# Reading a nanobody interface on bS6, one mutation at a time

One tryptophan stands out on the surface studied here: a broad aromatic side chain on a strand of the target, small ribosomal subunit protein bS6 from the Microgenomates group. The binder is a nanobody, whose three CDR loops do most of the touching. The structures and binding effects below are all computed estimates, and only experiments could confirm them.

Target sequence: MIILQLQKMSYNLTLVLKSTLNTEDRKKISQKVKSNFDKAKITQSDWGQKALAYPIKREASGVFINMDIETEERLKSDFEKTLNSDSNILRHLLIRTN

Starting design: QVQLVESGGGLAKPGGSLRLSCVATGTDSIINTMGWYRQAPGKDRELVAEITSSGSTKYADSVKGRFTISRDDAKNAVYLQMSDLKSEDTAVYYCNILVIILTPRGLRSAHYWGQGTRVTVSS

Here is the predicted structure of the unmutated complex.
């Protein structure tokens, strides 16, 4: 067994969800996104519903959720593609913060 | 136009305290992270402290236990409480914010910097 020094990686993820989602569905989407990380500390900030200056996929408003993610794992190369495939996620922005 | 106004710098003696303030104006965009960087003469700018919208913090090892970052989202302000100041803390301190911007092409982020406030620690 090779003993490796694990390097923690930090990310910030902004999600814009459909505003027509109820609270329960918003939680399900958040948990599905978080499930892409096995060993991560994730802190969520709910930024609320905001009118969009530009419609996204015919939506005039969106629900903004922000996540601070500390993980020991590299993000899978298809993570953002997975986010793009969910029709309830209008937009995302992923930033490496370390 | 986004503007950052720092205040609270000045002269302190070793062991003293200062409180830096930075207020962001000119943006309705969401401020993701807020932070303080410093640059001593002849050295590279380094992160001192940052705080996210969720309240998570990071500190440079050299300031842990002595400096505390906080933010007030109602005022779009970030603060750095500096205690137990040392001569090596002498630098120009810069406020930085990361905003999330929705454009027609998607979400983007942008960093904005203040002009800096000088902190001098000398006996």
């Amino acid at each position: 067994m090779i003993i490796l020094q694990l390097q923690k990686m930090s990310y910030n993820l902004t999600l814009v969800l459909k505003s027509t989602l109820n609270t329960e569905d918003r939680k399900k989407i958040s948990q599905k996104v978080k499930s892409n990380f096995d060993k991560a500390k994730i802190t969520q900030s709910d930024w609320g519903q905001k009118a969009l200056a530009y419609p996204i996929k015919r939506e005039a408003s969106g629900v903004f959720i922000n996540m601070d993610i500390e993980t020991e794992e590299r993000l899978k190369s298809d993570f953002e593609k997975t986010l793009n495939s969910d029709s309830n996620i209008l937009r995302h922005l992923l930033i490496r913060t370390n | 136009q986004v503007q950052l106004v720092e205040s609270g710098g000045g002269l302190a003696k070793p062991g003293g305290s200062l409180r830096l303030s930075c207020v962001a104006t000119g943006t309705d965009s969401i401020i993701n992270t807020m932070g303080w960087y410093r640059q001593a003469p002849g050295k590279d700018r380094e992160l001192v402290a940052e705080i996210t919208s969720s309240g998570s913090t990071k500190y440079a090892d050299s300031v842990k236990g002595r400096f505390t970052i906080s933010r007030d989202d109602a005022k779009n302000a970030v603060y750095l409480q500096m205690s137990d100041l040392k001569s090596e803390d002498t630098a120009v301190y810069y406020c930085n914010i990361l905003v999330i911007i929705l454009t027609p092409r998607g979400l983007r982020s942008a960093h904005y910097w203040g002009q800096g406030t000088r902190v001098t620690v000398s006996s």

Residues are numbered sequentially along each chain shown, not by an antibody scheme.

The distinctive tryptophan is the target's Trp47. In the starting design, the binder's Ile30, Asn32, Ser53 and Ile100 all rest against it. To one side, the binder's Leu107 lies among the target's Thr14, Val16, Arg91, His92 and Leu93. To another, the binder's Leu102 and Pro104 meet a target loop containing Leu52 and Tyr54, while the binder's Thr52 and Ser54 hydrogen-bond to the target's Asp68.

Each mutant is compared with the baseline, the best design so far. Try to guess each answer before reading it.

## 1. Leucine 107 to phenylalanine

Q: Leu107 sits in CDR3 of the binder. What does the mutation leucine 107 to phenylalanine do?

A: It is predicted to be very harmful, so the baseline stays as it was. Leucine touches the target's Thr14, Val16, Arg91, His92 and Leu93. With phenylalanine, the model finds no placement it can trust, so there are no new contacts to read. The larger aromatic ring may simply be too big for this spot.

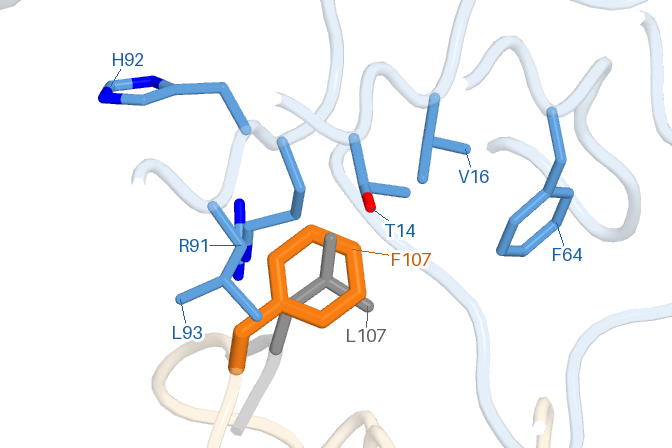
Close-up of leucine 107 to phenylalanine, with the old side chain gray, the new one orange and the target's Thr14, Val16, Phe64, Arg91, His92 and Leu93 blue. Here and below, any dashes link polar atoms that lie close in one sampled model; some don't hold up in repeat predictions, and the text doesn't count them.

## 2. Threonine 103 to glycine

Q: Thr103 is near the tip of CDR3. What happens with threonine 103 to glycine?

A: The mutation is predicted to be harmless, and the baseline is kept. Threonine only grazes the target's Tyr54, and so does glycine. The backbone of the binder's Ser54 gains a hydrogen bond to the target's Ser45, without a visible benefit. Presumably a side chain with so little contact has little to lose.

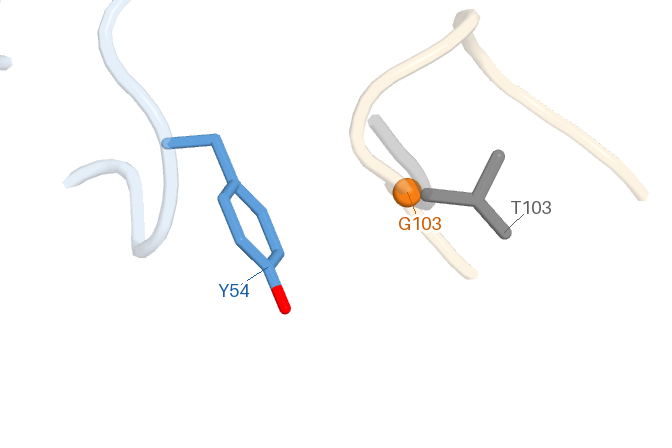
Close-up of threonine 103 to glycine, with the target's Tyr54.

## 3. Leucine 107 to tyrosine

Q: Back at CDR3 position 107, how does leucine 107 to tyrosine fare?

A: The predicted effect is negative, and the baseline does not change. Leucine's contacts with the target's Thr14, Val16, Arg91, His92 and Leu93 have no dependable replacement, because the mutant's modelled placement is uncertain. Tyrosine is both bulkier and more polar than leucine, and either property could be the problem.

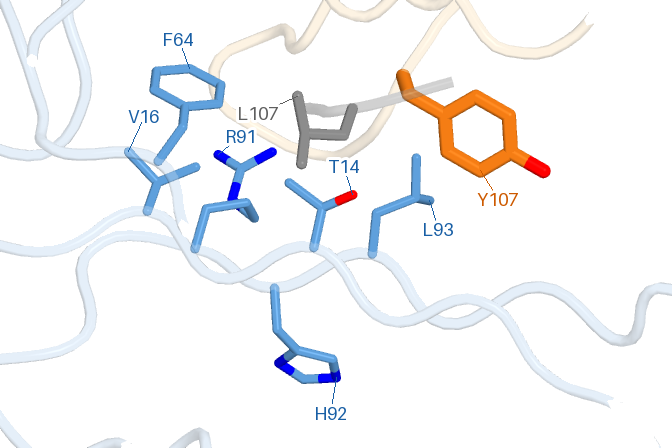
Close-up of leucine 107 to tyrosine, with the target's Thr14, Val16, Phe64, Arg91, His92 and Leu93.

## 4. Threonine 52 to methionine

Q: Thr52, in CDR2, faces an acidic residue of the target. What does threonine 52 to methionine do?

A: Predicted affinity is essentially unchanged, so this mutant does not replace the baseline. Threonine both touches the target's Asp68 and hydrogen-bonds to it. Methionine keeps the touch but loses the hydrogen bond, as its side chain is nonpolar. That bond therefore seems to count for little here, or its loss is offset.

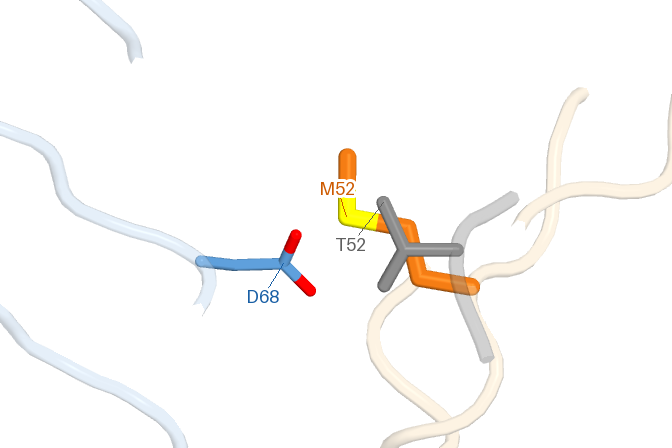
Close-up of threonine 52 to methionine, with the target's Asp68.

## 5. Asparagine 32 to arginine

Q: Asn32 belongs to CDR1. What is the effect of asparagine 32 to arginine?

A: Predicted affinity decreases sharply, and the baseline stands. Asparagine hydrogen-bonds to the target's Asn12 while lying against Trp47. For arginine, the model offers no reliable pose. A long, charged side chain is probably a poor substitute for a compact, neutral one at this central spot.

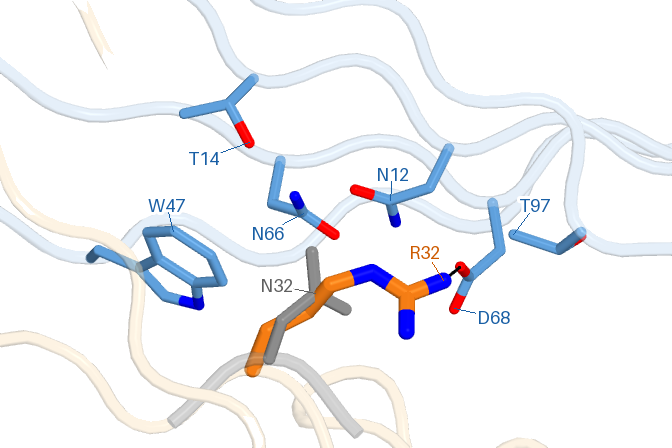
Close-up of asparagine 32 to arginine, with the target's Asn12, Thr14, Trp47, Asn66, Asp68 and Thr97.

## 6. Leucine 107 to valine

Q: Valine is smaller than leucine but just as greasy. What does leucine 107 to valine do?

A: This mutation, too, is predicted to be harmful, and the baseline remains. Leucine's contacts with the target's Thr14, Val16, Arg91, His92 and Leu93 again give way to a placement the model is unsure of. Since larger and smaller side chains both do worse than leucine, its size seems to suit this site.

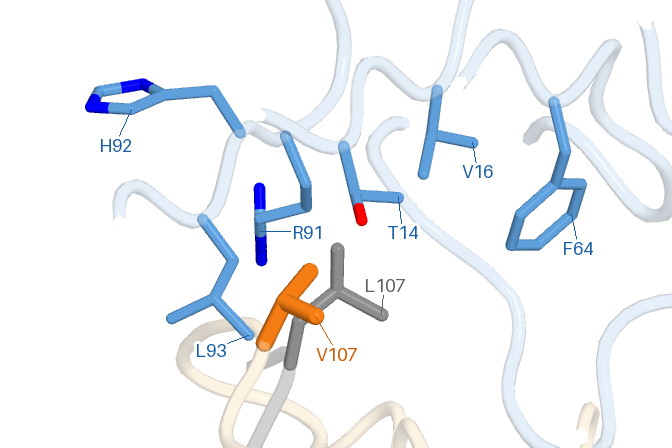
Close-up of leucine 107 to valine, with the target's Thr14, Val16, Phe64, Arg91, His92 and Leu93.

## 7. Arginine 108 to lysine

Q: Arg108 follows Leu107 in CDR3. What comes of arginine 108 to lysine?

A: No real change in binding is predicted, and the baseline is retained. Arginine makes only slight contact with the target's Leu93, and lysine does the same. The positive charge is also preserved, so little about the interface is altered.

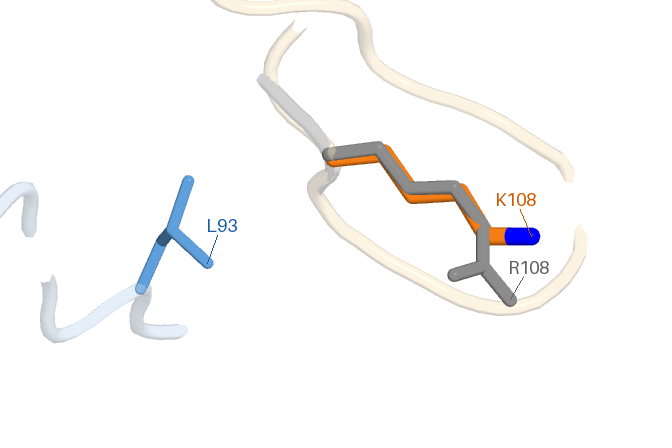
Close-up of arginine 108 to lysine, with the target's Leu93.

## 8. Serine 53 to tyrosine

Q: Ser53 is a small CDR2 residue next to the target's tryptophan. What does serine 53 to tyrosine do?

A: The mutation is predicted to be harmless, leaving the baseline in place. Serine touches and hydrogen-bonds to the target's Trp47. Tyrosine loses that bond but lies against both Ser45 and Trp47. Elsewhere, the binder's Ile100 gains Thr14 and Leu93, while its Ile30 loses Phe64. The gains and losses may roughly cancel.

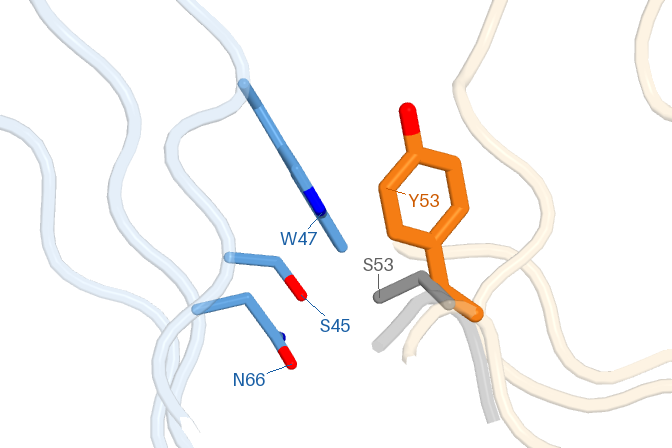
Close-up of serine 53 to tyrosine, with the target's Ser45, Trp47 and Asn66.

## 9. Serine 56 to aspartate

Q: Ser56, also in CDR2, lies near the target's Thr43 and Asp68. How does serine 56 to aspartate turn out?

A: Predicted affinity holds steady, and the baseline is not replaced. Serine has only marginal contact with those two residues. Aspartate hydrogen-bonds to Thr43 but brings a second negative charge close to Asp68. The binder's Ser54 also loses its contacts with Thr43 and Asp68, while its backbone gains a hydrogen bond to Ser45. The new bond is probably offset by these costs.

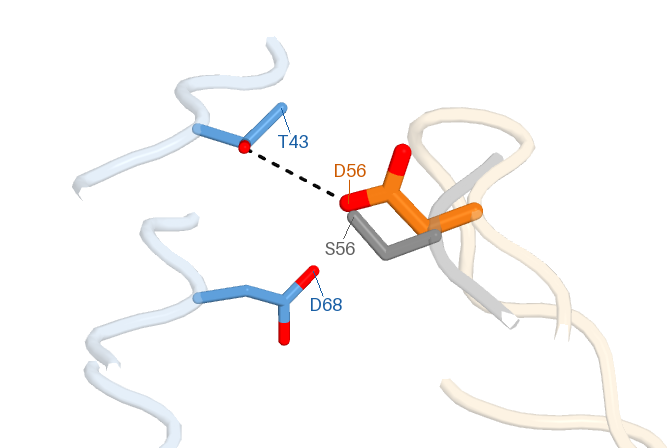
Close-up of serine 56 to aspartate, with the target's Thr43 and Asp68.

## 10. Leucine 102 to glutamate

Q: Leu102 sits in CDR3 against a target loop. What does leucine 102 to glutamate do?

A: The predicted effect is positive and large, and this mutant becomes the new baseline. Leucine touches the target's Leu52 and Ile56. Glutamate keeps Leu52, exchanges Ile56 for Ala53, and its side chain hydrogen-bonds to the backbone of Ala53. The binder's Leu107 loses contact with Val16, evidently a tolerable price. A polar side chain that can bond to the loop probably suits this place better than a greasy one.

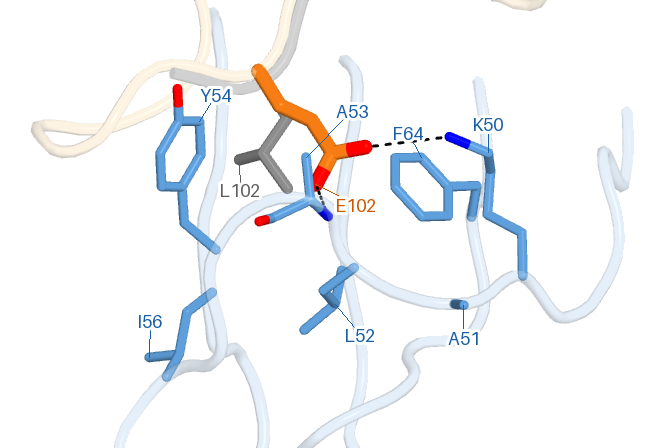
Close-up of leucine 102 to glutamate, with the target's Lys50, Ala51, Leu52, Ala53, Tyr54, Ile56 and Phe64.

## 11. Threonine 52 to phenylalanine

Q: With Glu102 now in the baseline, what does the CDR2 mutation threonine 52 to phenylalanine do?

A: It is predicted to be harmless, and the baseline carries on unaltered. Phenylalanine still lies against the target's Asp68 but gives up threonine's hydrogen bond to it. As with methionine earlier, the lost bond has no clear predicted cost, perhaps because the larger side chain compensates.

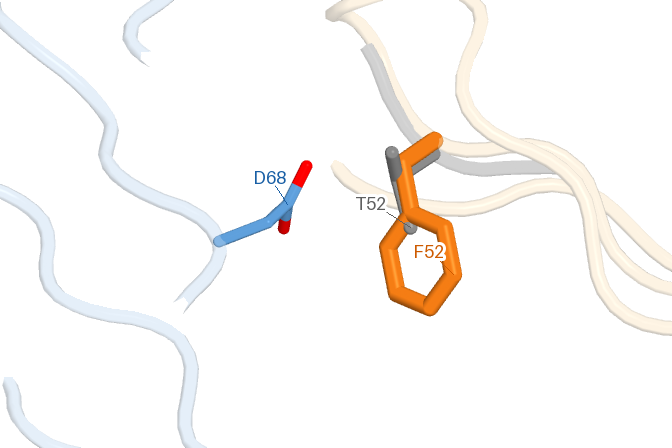
Close-up of threonine 52 to phenylalanine, with the target's Asp68.

## 12. Leucine 98 to methionine

Q: Leu98 is at the start of CDR3, near the target's Ile95. What does leucine 98 to methionine do?

A: Predicted affinity increases plainly, so the baseline now carries Met98 as well as Glu102. Leucine hardly reaches the target's Ile95, whereas methionine rests firmly against it. The binder's Leu107 also regains contact with Val16. Methionine's longer nonpolar side chain likely fills this greasy spot better.

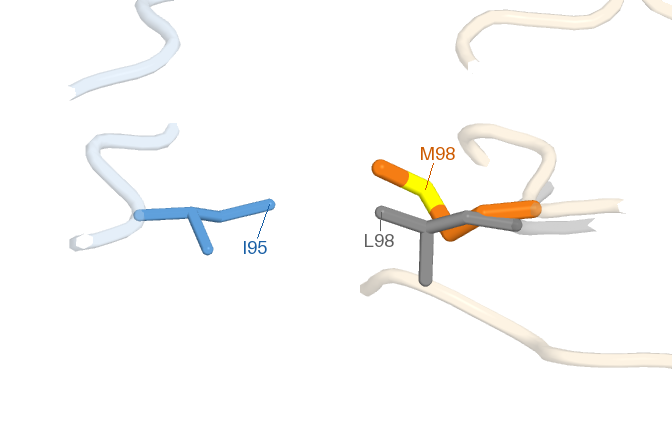
Close-up of leucine 98 to methionine, with the target's Ile95.

## 13. Threonine 103 to aspartate

Q: Position 103 returns, this time with a charge. What does threonine 103 to aspartate do?

A: The mutation is predicted to be harmful, and the baseline is unchanged. Both threonine and aspartate make only fleeting contact with the target's Tyr54, so the contacts do not explain the drop. The added negative charge is one possible cause.

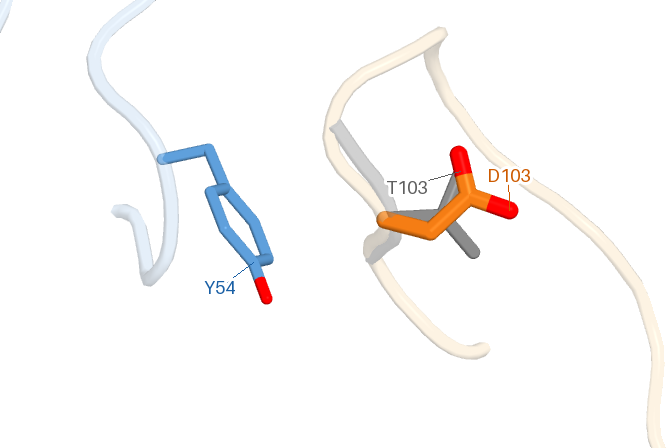
Close-up of threonine 103 to aspartate, with the target's Tyr54.

## 14. Glutamate 102 to leucine

Q: What if CDR3 position 102 is switched back, glutamate 102 to leucine, while Met98 stays?

A: Predicted affinity decreases, and the baseline keeps Glu102. Leucine again touches the target's Leu52 and Ile56, while the contact with Ala53 and the hydrogen bond to its backbone disappear. This supports the inference that a polar partner for the loop is useful here.

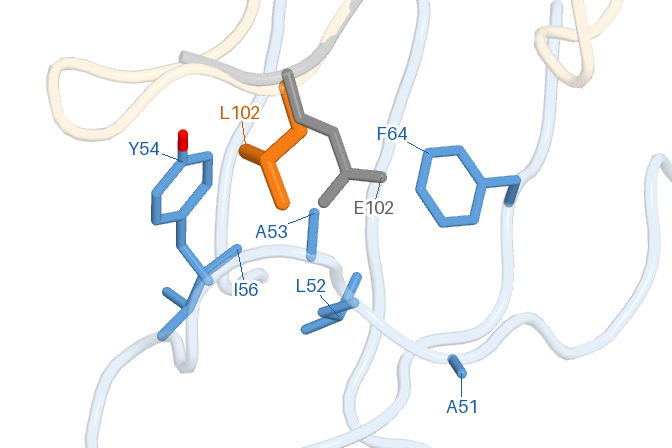
Close-up of glutamate 102 to leucine, with the target's Ala51, Leu52, Ala53, Tyr54, Ile56 and Phe64.

## 15. Threonine 52 to phenylalanine, with Met98 present

Q: Does threonine 52 to phenylalanine behave differently now that the baseline contains Met98?

A: No, it is again predicted to be harmless, and the baseline is kept. Phenylalanine loses the hydrogen bond to the target's Asp68 but still touches that residue, and now Thr97 too. The extra contact may just make up for the missing bond.

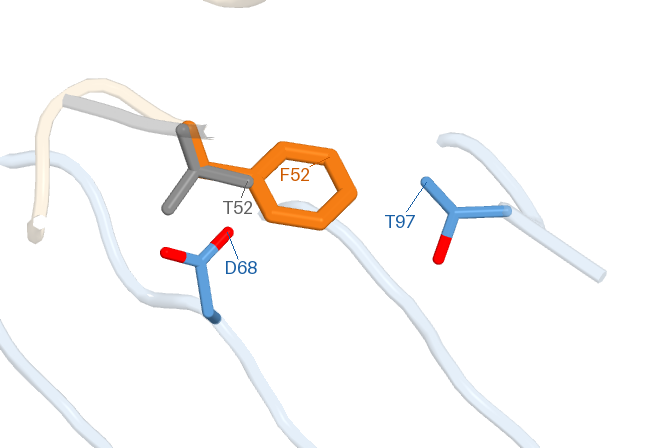
Close-up of threonine 52 to phenylalanine in the baseline with Met98, with the target's Asp68 and Thr97.

## 16. Arginine 108 to threonine

Q: Lysine kept the charge at CDR3 position 108. What does arginine 108 to threonine, which removes it, do?

A: The predicted effect is neutral, so the baseline stays put. Threonine brushes the target's Leu93 much as arginine does. Neither the charge nor the length of arginine appears to matter much here.

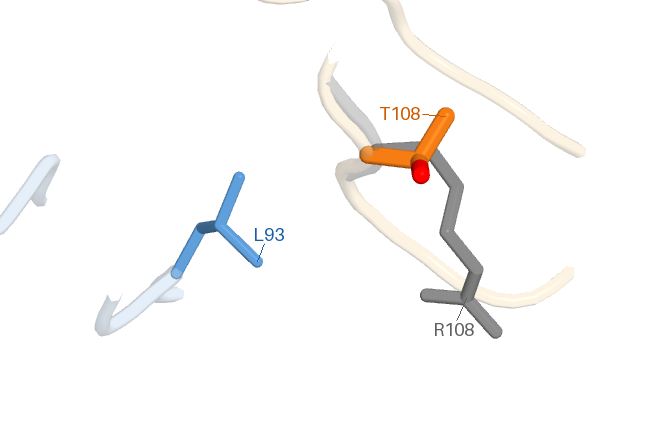
Close-up of arginine 108 to threonine, with the target's Leu93.

## 17. Isoleucine 30 to tryptophan

Q: Ile30, in CDR1, touches the target's Trp47. What does isoleucine 30 to tryptophan do?

A: Predicted affinity barely moves, and the baseline is not updated. Tryptophan keeps Trp47 and adds the target's Gly48, Lys50 and Phe64, while the binder's Glu102 gains a salt bridge with Lys50. The contacts do not explain why so many additions bring no predicted gain.

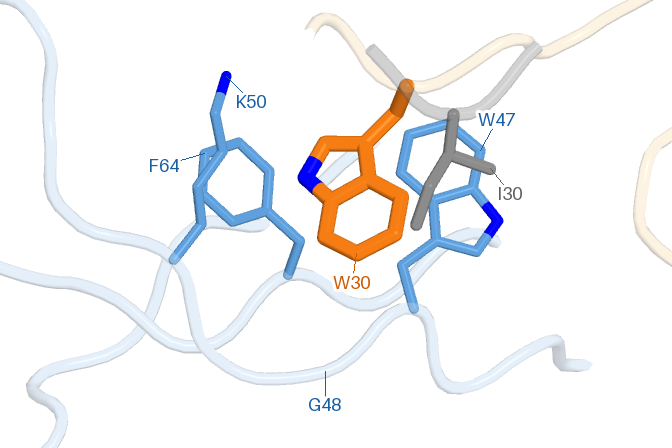
Close-up of isoleucine 30 to tryptophan, with the target's Trp47, Gly48, Lys50 and Phe64.

## 18. Isoleucine 100 to proline

Q: Ile100, in the middle of CDR3, also meets the target's Trp47. What does isoleucine 100 to proline do?

A: It is predicted to be severely harmful, and the baseline is left alone. Proline still touches Trp47, though the binder's Leu107 loses its contact with His92. That one loss hardly accounts for so large a drop. Proline's rigid ring may disturb the loop, but the contacts cannot show this.

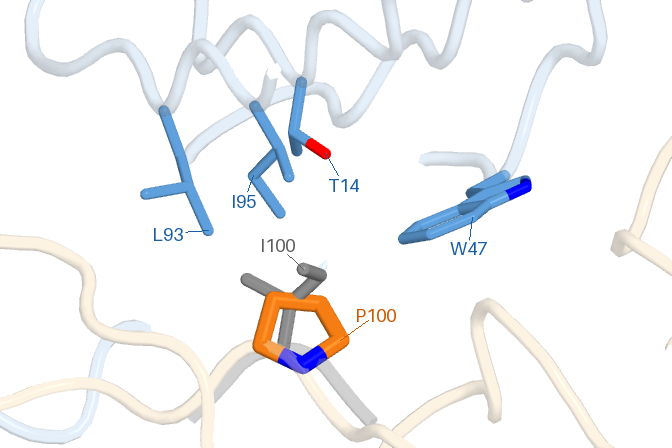
Close-up of isoleucine 100 to proline, with the target's Thr14, Trp47, Leu93 and Ile95.

## 19. Proline 104 to methionine

Q: Pro104 lies on the CDR3 side facing the target's Tyr54. What does proline 104 to methionine do?

A: The mutation is predicted to be harmless, and the baseline is retained. Both side chains rest against Tyr54. Both are nonpolar, which may be all this contact requires.

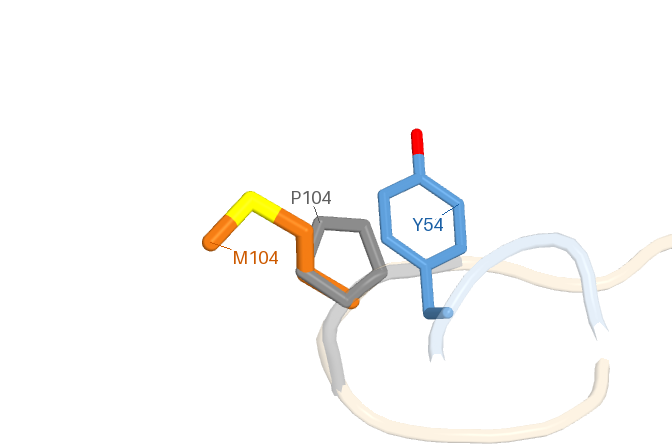
Close-up of proline 104 to methionine, with the target's Tyr54.

## The final design

The best design carries two mutations, leucine 102 to glutamate and leucine 98 to methionine. Together they give a large predicted improvement over the starting design.

Final design: QVQLVESGGGLAKPGGSLRLSCVATGTDSIINTMGWYRQAPGKDRELVAEITSSGSTKYADSVKGRFTISRDDAKNAVYLQMSDLKSEDTAVYYCNIMVIIETPRGLRSAHYWGQGTRVTVSS

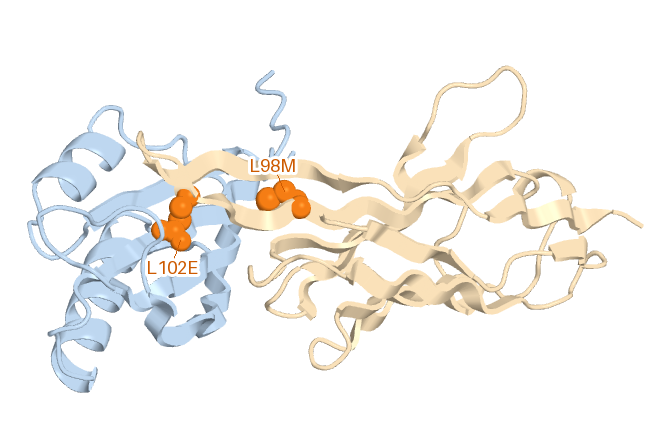
The whole final complex, with the target pale blue, the binder pale orange and the side chains that differ from the start shown as orange spheres.

## What this target wants from a binder

The predictions favor a leucine at binder position 107, against the target's Thr14, Val16, Arg91, His92 and Leu93; phenylalanine, tyrosine and valine all do worse. They favor a compact, neutral asparagine at 32, beside the target's Asn12 and Trp47, over a long, charged arginine. At 100, isoleucine is preferred to proline, the only alternative tried.

At 102, glutamate beats leucine in both comparisons, probably by hydrogen-bonding to the backbone of the target's Ala53. At 98, methionine reaches the target's Ile95 better than leucine, though this was tested only with Glu102 present.

Other positions look forgiving. At 30, 52, 53, 56, 104 and 108, every mutation tried is predicted to be harmless, so added bulk or contacts there earn nothing by themselves. Position 103 accepts glycine but not aspartate, although the two were tested in different baselines. What the predictions advise against is resizing Leu107, putting arginine at 32, proline at 100 or aspartate at 103, and judging a mutant by its number of contacts alone.